# Mutating a minibinder against a Treponema McbB family protein

The target was a McbB family protein from Treponema, possibly a single domain of it.

Target sequence: MRKKKNKKYKLIPFLLYHDEEMTIVQNEQVTVVLLDEKLIDFFGKYDGIYDLSFSFNDLVELYDDKADFWLEFLLKNKLASENIKKNTKINKIYFFIDSPLLIKSLKFNMQGSSTNFYINEFNYNDINMALFDSVEINDICYIVLTSFNYIAFQKLANLLREKNIIHKFVFYYNYCFYFTNYFKKEWHNPCPLCFFSHLEGSLRSEAKLNSRQSFQGLIDLIYAKTTYFNTEIILNNYKALKLINEISNDIQDLDEYRIKLIRCFNMSTYKLDYDVATHWDICDCNE

Starting minibinder, 65 residues: GLEEKERKVREAAEETKRSGEPRSVSVKDEDGNVLAVAFDPDNADEVAEKAIRILRKMYERSRRR

Modelled complex:
């Protein structure tokens, strides 16, 4: 039996809000209102911090002989988890990329990297299901789409889910590259379709305030007339390098925390925003 | 409803005082937001009153939508 002193713990990636008397912690699983000021201060220390690891002794500093109780409080309320060295052993990354320029840039900029990866050109018309046959249980399919088609995206996401392959999408939409969380069916975490449903909702809501016609509203009109429409960006060398840098950072030091993050990378401003993935109401991946 | 959730908070506070040991309870509003409350025997009544006040605010915000 492992002792608590030897275990590492991790706050589940969270957003922190203060609203009058309420302090709210929201993560991928729960939205929790906290009352204890020491615990609120503890979360405040980690707000916006990349490394969310803590030890039992960190709780002893706050709570002395009640540290055991507060550790169980954090675990019970899904605010923290035991930080066991990577529950998933990641072996290789298989890139599937629809842009020859990105492939060239990735190969050039990843020379000498210790990361074990393979790069495959991706084409909607030439999807060879045998490409996924080489993917082993702890390998990642990392899919990068500079030309986004929702129907093809949906088909590919469902196929990878059925094959129980760890996968992630980085796709162009509405002048941004969106990075989904890493997903595997058996993890019961939010799937890529949950991600896209949230994105659609967000883009529709923004438009009500700011314009007569939203990007998503225009896309909806186009799809009412045809199913063969892609949103796409033509990258130059500079934009490709910016994106490859973000992809390179995204794949480094994979752990349970990085698996759960989602990102939005704006191709006009190069601003990178982070968030955590959440389930969409009707998705069965929340089982 | 709200009344059931308030009862759970009060019951946890009374059990904390009776047992002499720390205790926690978690209750949800209609949107699924959780109020997580921890009691010590010496502050159980104070914490319960604060928790119930906040729970009512959570329910009021949930209903306005």
């Amino acid at each position: 039996m492992r002792k608590k002193k030897n275990k590492k713990y991790k706050l589940i990636p969270f957003l922190l809000y203060h609203d009058e008397e309420m302090t709210i912690v929201q993560n991928e699983q729960v939205t929790v209102v906290l009352l204890d000021e020491k615990l609120i201060d503890f979360f405040g220390k980690y707000d916006g911090i990349y490394d969310l690891s803590f030890s039992f002794n960190d709780l002893v500093e706050l709570y002395d002989d009640k540290a055991d109780f507060w550790l169980e409080f954090l675990l019970k309320n899904k605010l923290a988890s035991e930080n066991i060295k990577k529950n998933t052993k990641i072996n290789k990354i298989y890139f599937f990329i629809d842009s020859p320029l990105l492939i060239k840039s990735l190969k050039f900029n990843m020379q000498g990297s210790s990361t074990n990866f393979y790069i495959n050109e991706f084409n909607y018309n030439d999807i060879n299901m045998a490409l996924f046959d080489s993917v082993e249980i702890n390998d990642i399919c990392y899919i990068v789409l500079t030309s986004f088609n929702y129907i093809a995206f949906q088909k590919l996401a469902n196929l990878l889910r059925e094959k129980n392959i760890i996968h992630k999408f980085v796709f162009y939409y509405n002048y941004c590259f969106y990075f989904t969380n890493y997903f595997k069916k058996e993890w019961h975490n939010p799937c890529p379709l949950c991600f896209f449903s949230h994105l659609e909702g967000s883009l529709r809501s923004e438009a009500k305030l700011n314009s007569r016609q939203s990007f998503q509203g225009l896309i909806d009109l186009i799809y009412a007339k045809t199913t063969y429409f892609n949103t796409e960006i033509i990258l130059n060398n500079y934009k490709a390098l910016k994106l490859i840098n973000e992809i390179s950072n995204d794949i480094q030091d994979l752990d349970e925390y990085r698996i759960k993050l989602i990102r939005c990378f704006n191709m006009s401003t190069y601003k990178l925003d982070y968030d955590v993935a959440t389930h969409w109401d009707i998705c069965d991946c929340n089982e | 409803g709200l009344e059931e959730k308030e009862r759970k908070v009060r019951e946890a506070a009374e059990e904390t005082k009776r047992s002499g040991e720390p205790r926690s309870v978690s209750v949800k509003d209609e949107d699924g937001n959780v109020l997580a409350v921890a009691f010590d025997p010496d502050n159980a009544d104070e914490v319960a009153e604060k928790a119930i006040r906040i729970l009512r605010k959570m329910y009021e915000r949930s209903r306005r939508r």

The binder's second strand paired with a target strand, binder V34 and A36 making backbone hydrogen bonds to the stretch from target T31 to V33. Binder P22, S24 and A38 lay against a helical patch containing target F69, W70 and F73. The binder's second helix covered target M22, V33 and L35 and formed salt bridges with target D19, E20 and E21.

All structures and binding effects here were computed, and experiments would be needed to confirm them. Each trial began from the best design so far, called the parent.

## Trial 1: A38G

A38G strengthened the modelled interaction and was carried forward. The second-strand alanine had rested against target F69, W70 and F73, which glycine only grazed, while binder P22 gained contact with target K66. Removing the methyl group may have let the binder settle better against this helix.

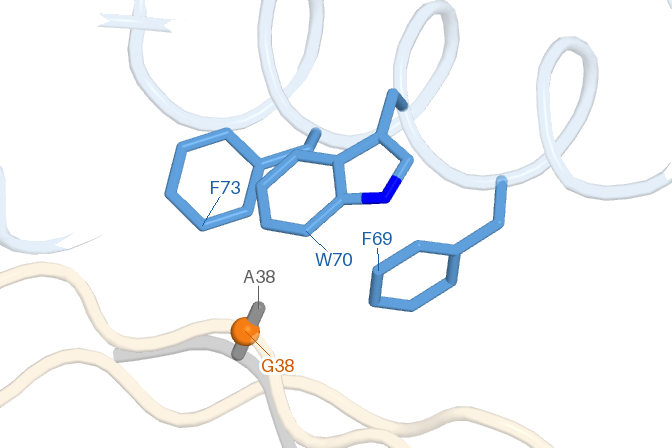
A38G beside target F69, W70 and F73, with the old side chain gray, the new one orange and target residues blue. These views use one predicted model apiece and draw its polar contacts as dashes; the text counts only contacts that most of the models share.

## Trial 2: L35F and A36L

With L35F and A36L, the design was far inferior by the score. In the parent, binder L35 touched target V33 and L35, and binder A36 touched target F73. The variant could not be placed reliably. Crowding at the paired strands is plausible, but neither mutation was tested alone.

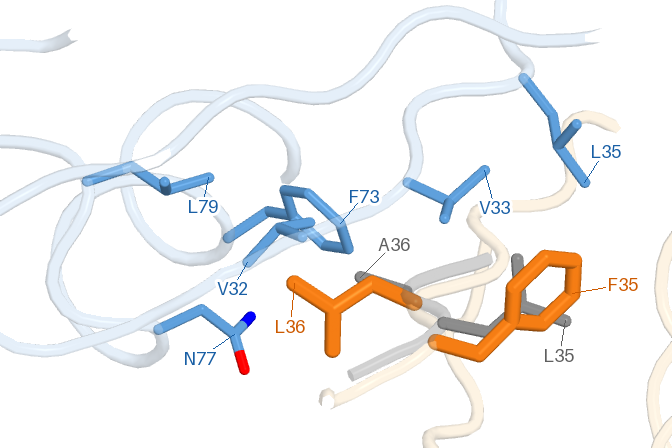
L35F and A36L near target V32, V33, L35 and F73.

## Trial 3: N33I and V34I

The modelled interaction grew stronger with N33I and V34I, and both entered the parent. Binder I33 lay against target T31, as asparagine had. Binder I34 kept the backbone hydrogen bonds and the contact with target V32, and also reached target V30. Isoleucine favors strands and adds nonpolar surface, which may have suited this pairing.

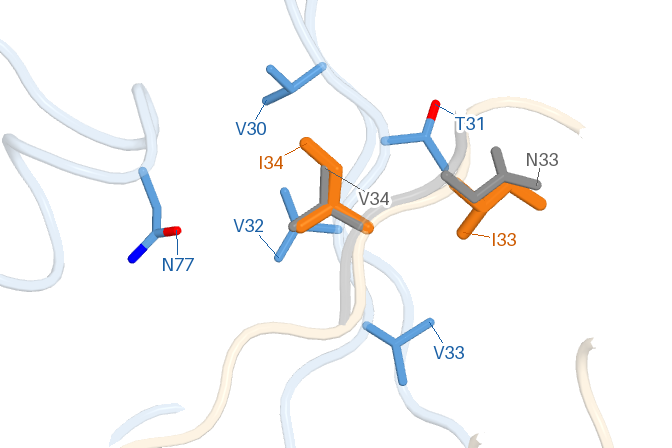
N33I and V34I along target V30, T31, V32 and V33.

## Trial 4: P22M and I54T

P22M with I54T proved superior by the score, giving the next parent. In a binder loop, methionine reached target W70 as well as K66 and F69. In the second helix, threonine touched target M22 and L35, where isoleucine had touched E21 and M22. Binder R53 lost its salt bridge to target E21, and binder D40 its packing against target K66. Better coverage of the aromatic patch may have outweighed these losses, though the two mutations were not separated.

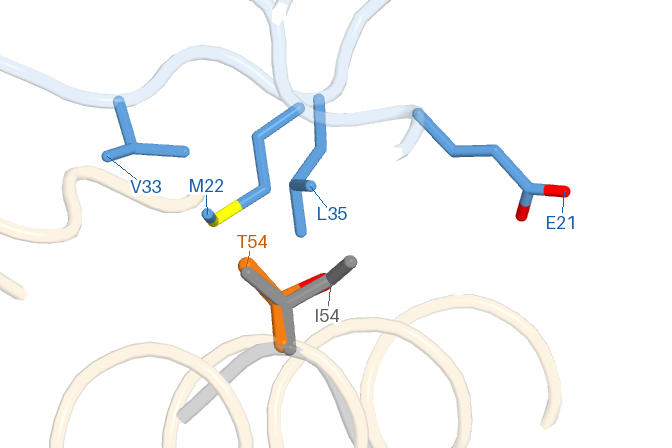
I54T near target E21, M22, V33 and L35.

## Trial 5: L35M

L35M weakened the modelled interaction and was dropped. Methionine still met target V33 and L35, but binder K50 no longer rested against target L35. Branched leucine may fit this hydrophobic spot better than a flexible, unbranched chain.

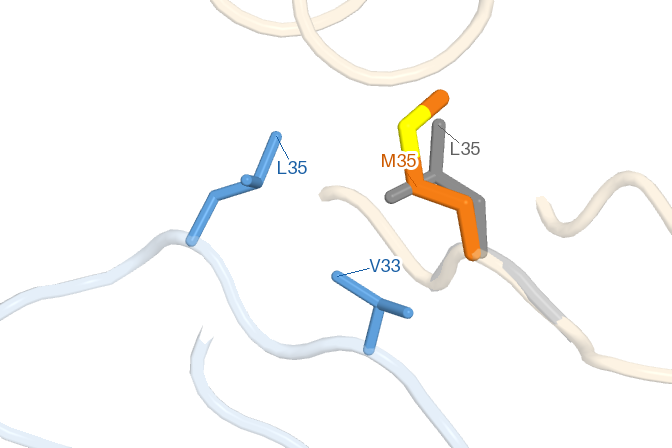
Binder L35M beside target V33 and L35.

## Trial 6: M22F and L35Y

Together, M22F and L35Y were far inferior by the score. Binder M22 had covered target K66, F69 and W70, and binder L35 had met the target strand, but the variant had no dependable binding arrangement. Either rigid ring, or both, may have been hard to accommodate.

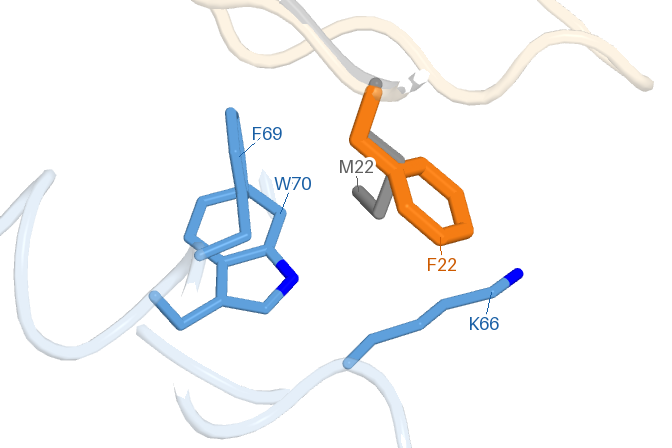
Binder M22F, laid onto the parent's pose, with target K66, F69 and W70.

## Trial 7: R61Q

R61Q left the modelled interaction about the same, so the parent stayed. In the second helix, arginine had formed a salt bridge with target D19 and leaned on target M22. Glutamine hardly reached either, suggesting that these contacts contributed little overall.

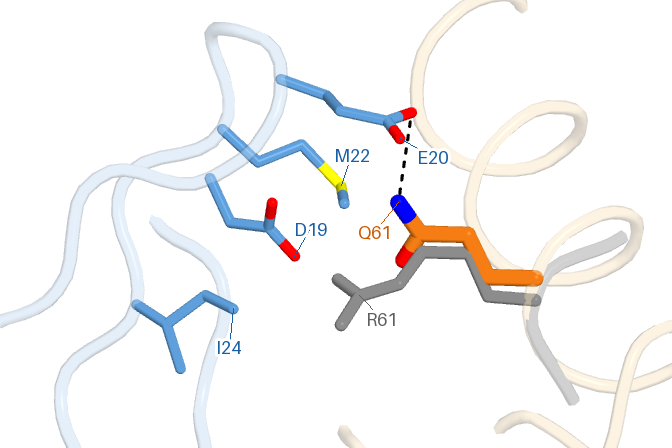
R61Q near target D19, E20 and M22.

## Trial 8: R23K

R23K made no appreciable difference by the score and was not kept. Both side chains at this first-strand position were positively charged, and both only brushed target F69.

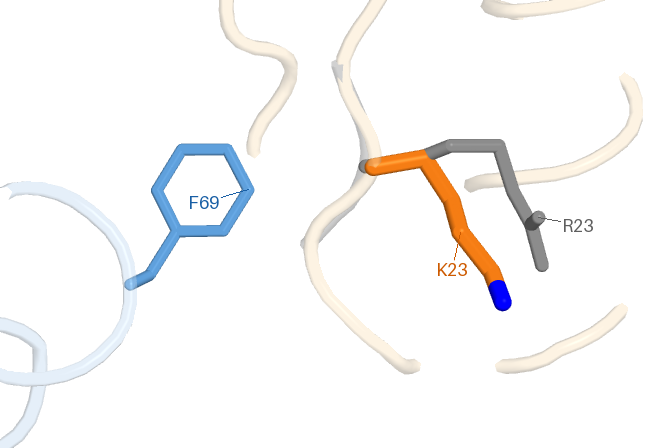
R23K beside target F69.

## Trial 9: R23V and A36V

After R23V and A36V, the modelled interaction was essentially unchanged, and the parent remained. Binder position 23 stayed peripheral. Binder V36 kept its backbone hydrogen bond and added target V32 and N77 to its contact with F73. However, binder S26 lost its hydrogen bond to target N77, and binder I34 lost target V32, so gains and losses may have cancelled.

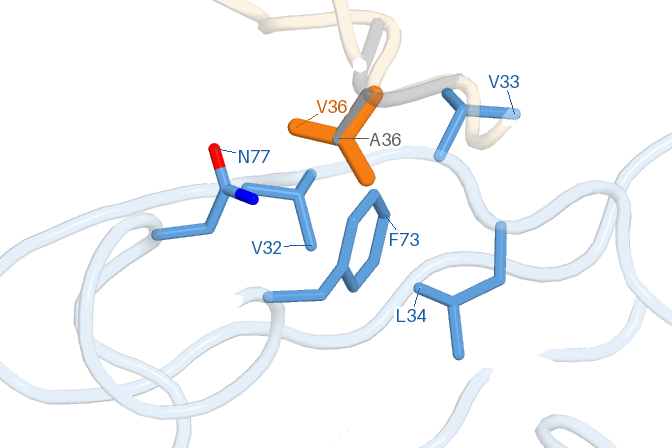
A36V among target V32, V33, F73 and N77.

## Trial 10: I33V and A36K

I33V and A36K made the modelled interaction much weaker. The shorter valine nearly lost contact with target T31. Lysine lay against target V32 and F73 and hydrogen-bonded to target N77, while binder S26 lost its own bond to that residue. Other contacts came and went, including a new salt bridge from binder D42 to target K66. Placing a charge among nonpolar groups may have been costly, though I33V could have contributed.

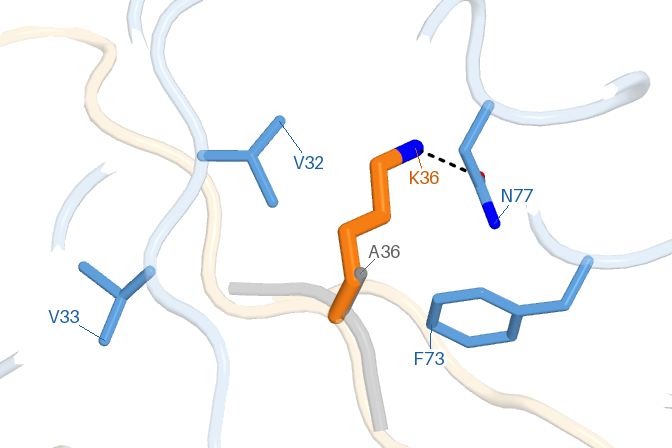
A36K among target V32, V33, F73 and N77.

## Trial 11: L35E and A36G

The variant carrying L35E and A36G was far inferior by the score. No trustworthy complex emerged, so its contacts offer no explanation. Glutamate probably suited target V33 and L35 poorly, and glycine, lacking the methyl group that met target F73, may also have loosened the strand.

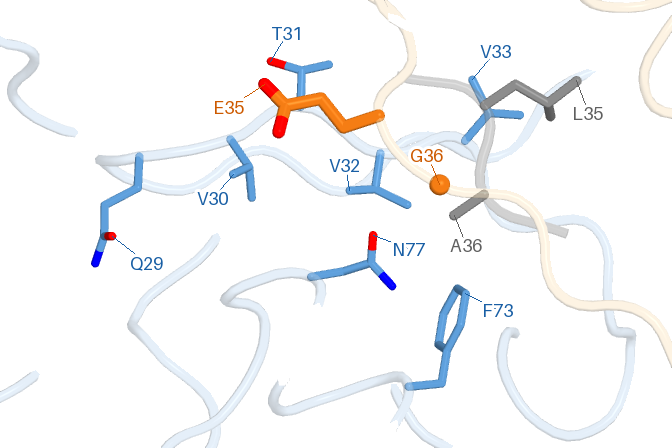
L35E and A36G with target T31, V32, V33 and F73.

## Trial 12: S24N

S24N was level with the parent by the score and was not adopted. On the first strand, asparagine preserved serine's contacts with target F69 and F73 and added a hydrogen bond to target N77. Such a bond may only repay the cost of removing water from its partners.

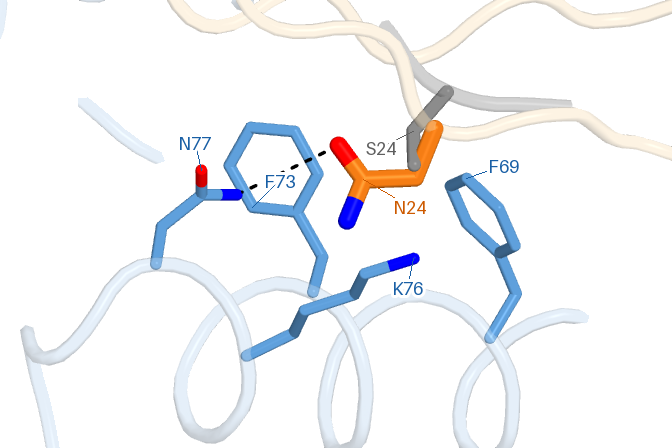
S24N near target F69, F73, K76 and N77.

## Trial 13: K28E and A36P

The modelled interaction held steady with K28E and A36P, leaving the parent in place. Binder position 28 had no consistent target contact in either form. Proline, which has no amide hydrogen, lost the backbone bond to target V33 but touched target V32, F73 and N77, while binder I34 lost target V32. The new packing may have compensated.

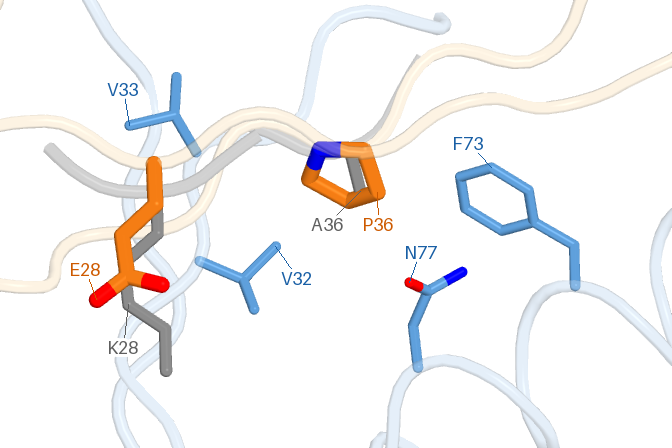
K28E and A36P, with target V32, V33, F73 and N77.

## Trial 14: L35H and M58F

L35H combined with M58F gave a weaker modelled interaction. Histidine kept target V33 but lost target L35, and neighboring binder A36 lost its backbone hydrogen bond. On the second helix, phenylalanine reached target M22 and I24 in addition to V33. A disturbed strand pairing may have outweighed this wider coverage, although neither mutation was isolated.

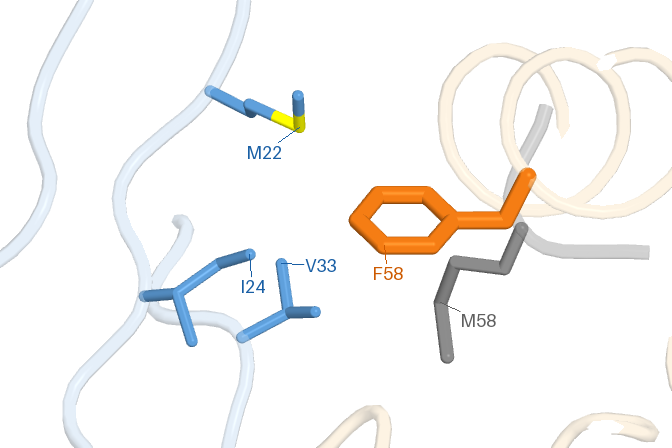
M58F beside target M22, I24 and V33.

## Trial 15: S26A and L35P

S26A and L35P weakened the modelled interaction greatly. Alanine lacked serine's hydrogen bond to target N77, and proline scarcely met the surface leucine had covered. Binder I34 also lost target V30 and V32, and binder M58 lost target V33. This spread of losses suggests that the paired strand was distorted.

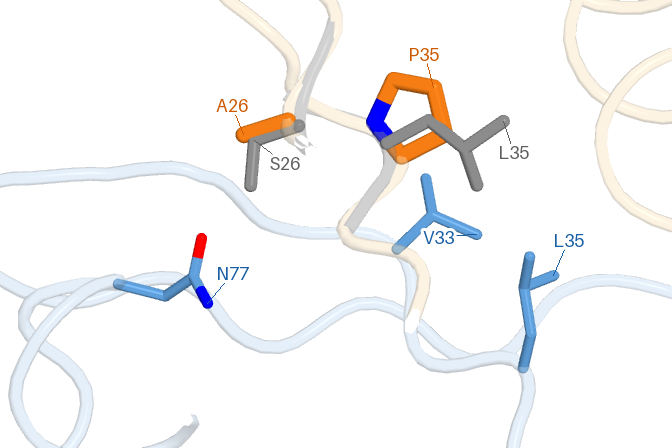
S26A and L35P with target V33, L35 and N77.

## Trial 16: D40E and R61H

By the score, D40E with R61H was comparable to the parent, which was retained. In its loop, glutamate preserved the salt bridge to target K66 and added packing there. Histidine largely gave up target D19 and M22, as glutamine had earlier, again suggesting that arginine was dispensable.

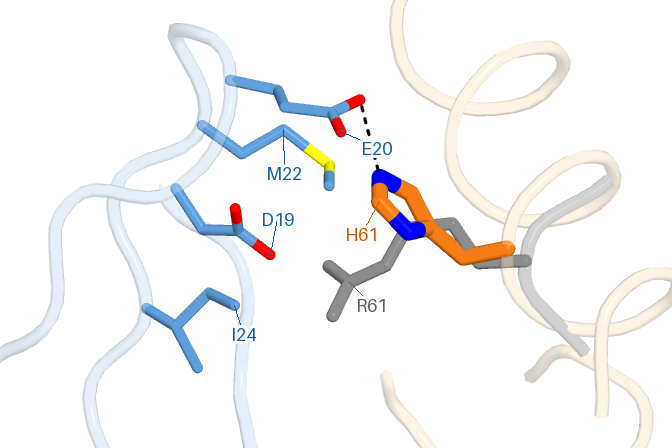
R61H near target D19, E20 and M22.

## Trial 17: I34V

The reversion I34V left the modelled interaction much as it was, and the parent kept isoleucine. Valine lost target V30 but retained target V32 and the backbone hydrogen bonds. This hints that N33I mattered more in trial 3, although the parent had changed since then.

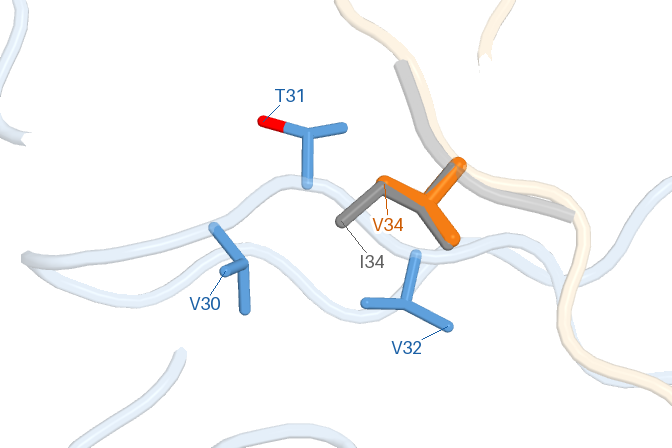
I34V beside target V30, T31 and V32.

## The resulting design

The best design came from trial 4 and carried P22M, N33I, V34I, A38G and I54T. It was far superior to the start by the score, and its interface was predicted with confidence.

Final sequence: GLEEKERKVREAAEETKRSGEMRSVSVKDEDGIILAVGFDPDNADEVAEKAIRTLRKMYERSRRR

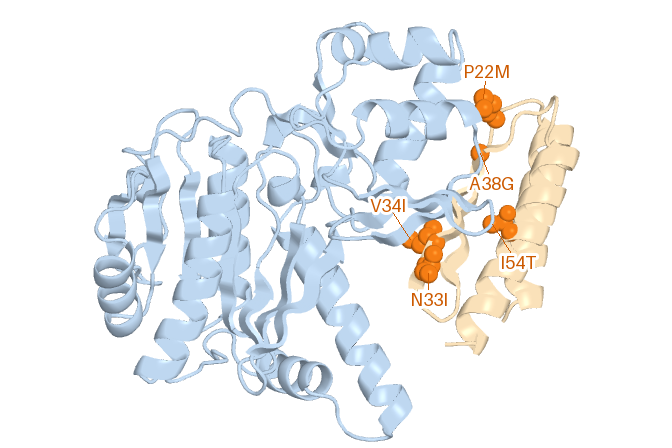
The final complex, with the target pale blue, the binder pale orange and side chains that differ from the start as orange spheres.

## What this target wants from a binder

The predictions favored a binder strand, positions 33 to 36, paired with target T31 to V33. Isoleucine suited binder position 33, and either isoleucine or valine served at 34. Leucine was preferred at binder position 35, against target V33 and L35. Every variant replacing it fared worse, whether with a flexible, aromatic, polar, charged or proline residue, though only methionine was tried alone. Binder position 36 accepted compact alanine, valine or proline, whereas leucine, lysine and glycine appeared only in much poorer double mutants.

Against the target's aromatic patch, the predictions favored glycine at binder position 38 and methionine at 22, the latter introduced together with threonine at 54 in the helix. Binder positions 23, 24, 28, 40 and 61 tolerated the substitutions tried. Overall, the models favored a close nonpolar fit over extra polar contacts, and argued against bulk or charge in the middle of the paired strand.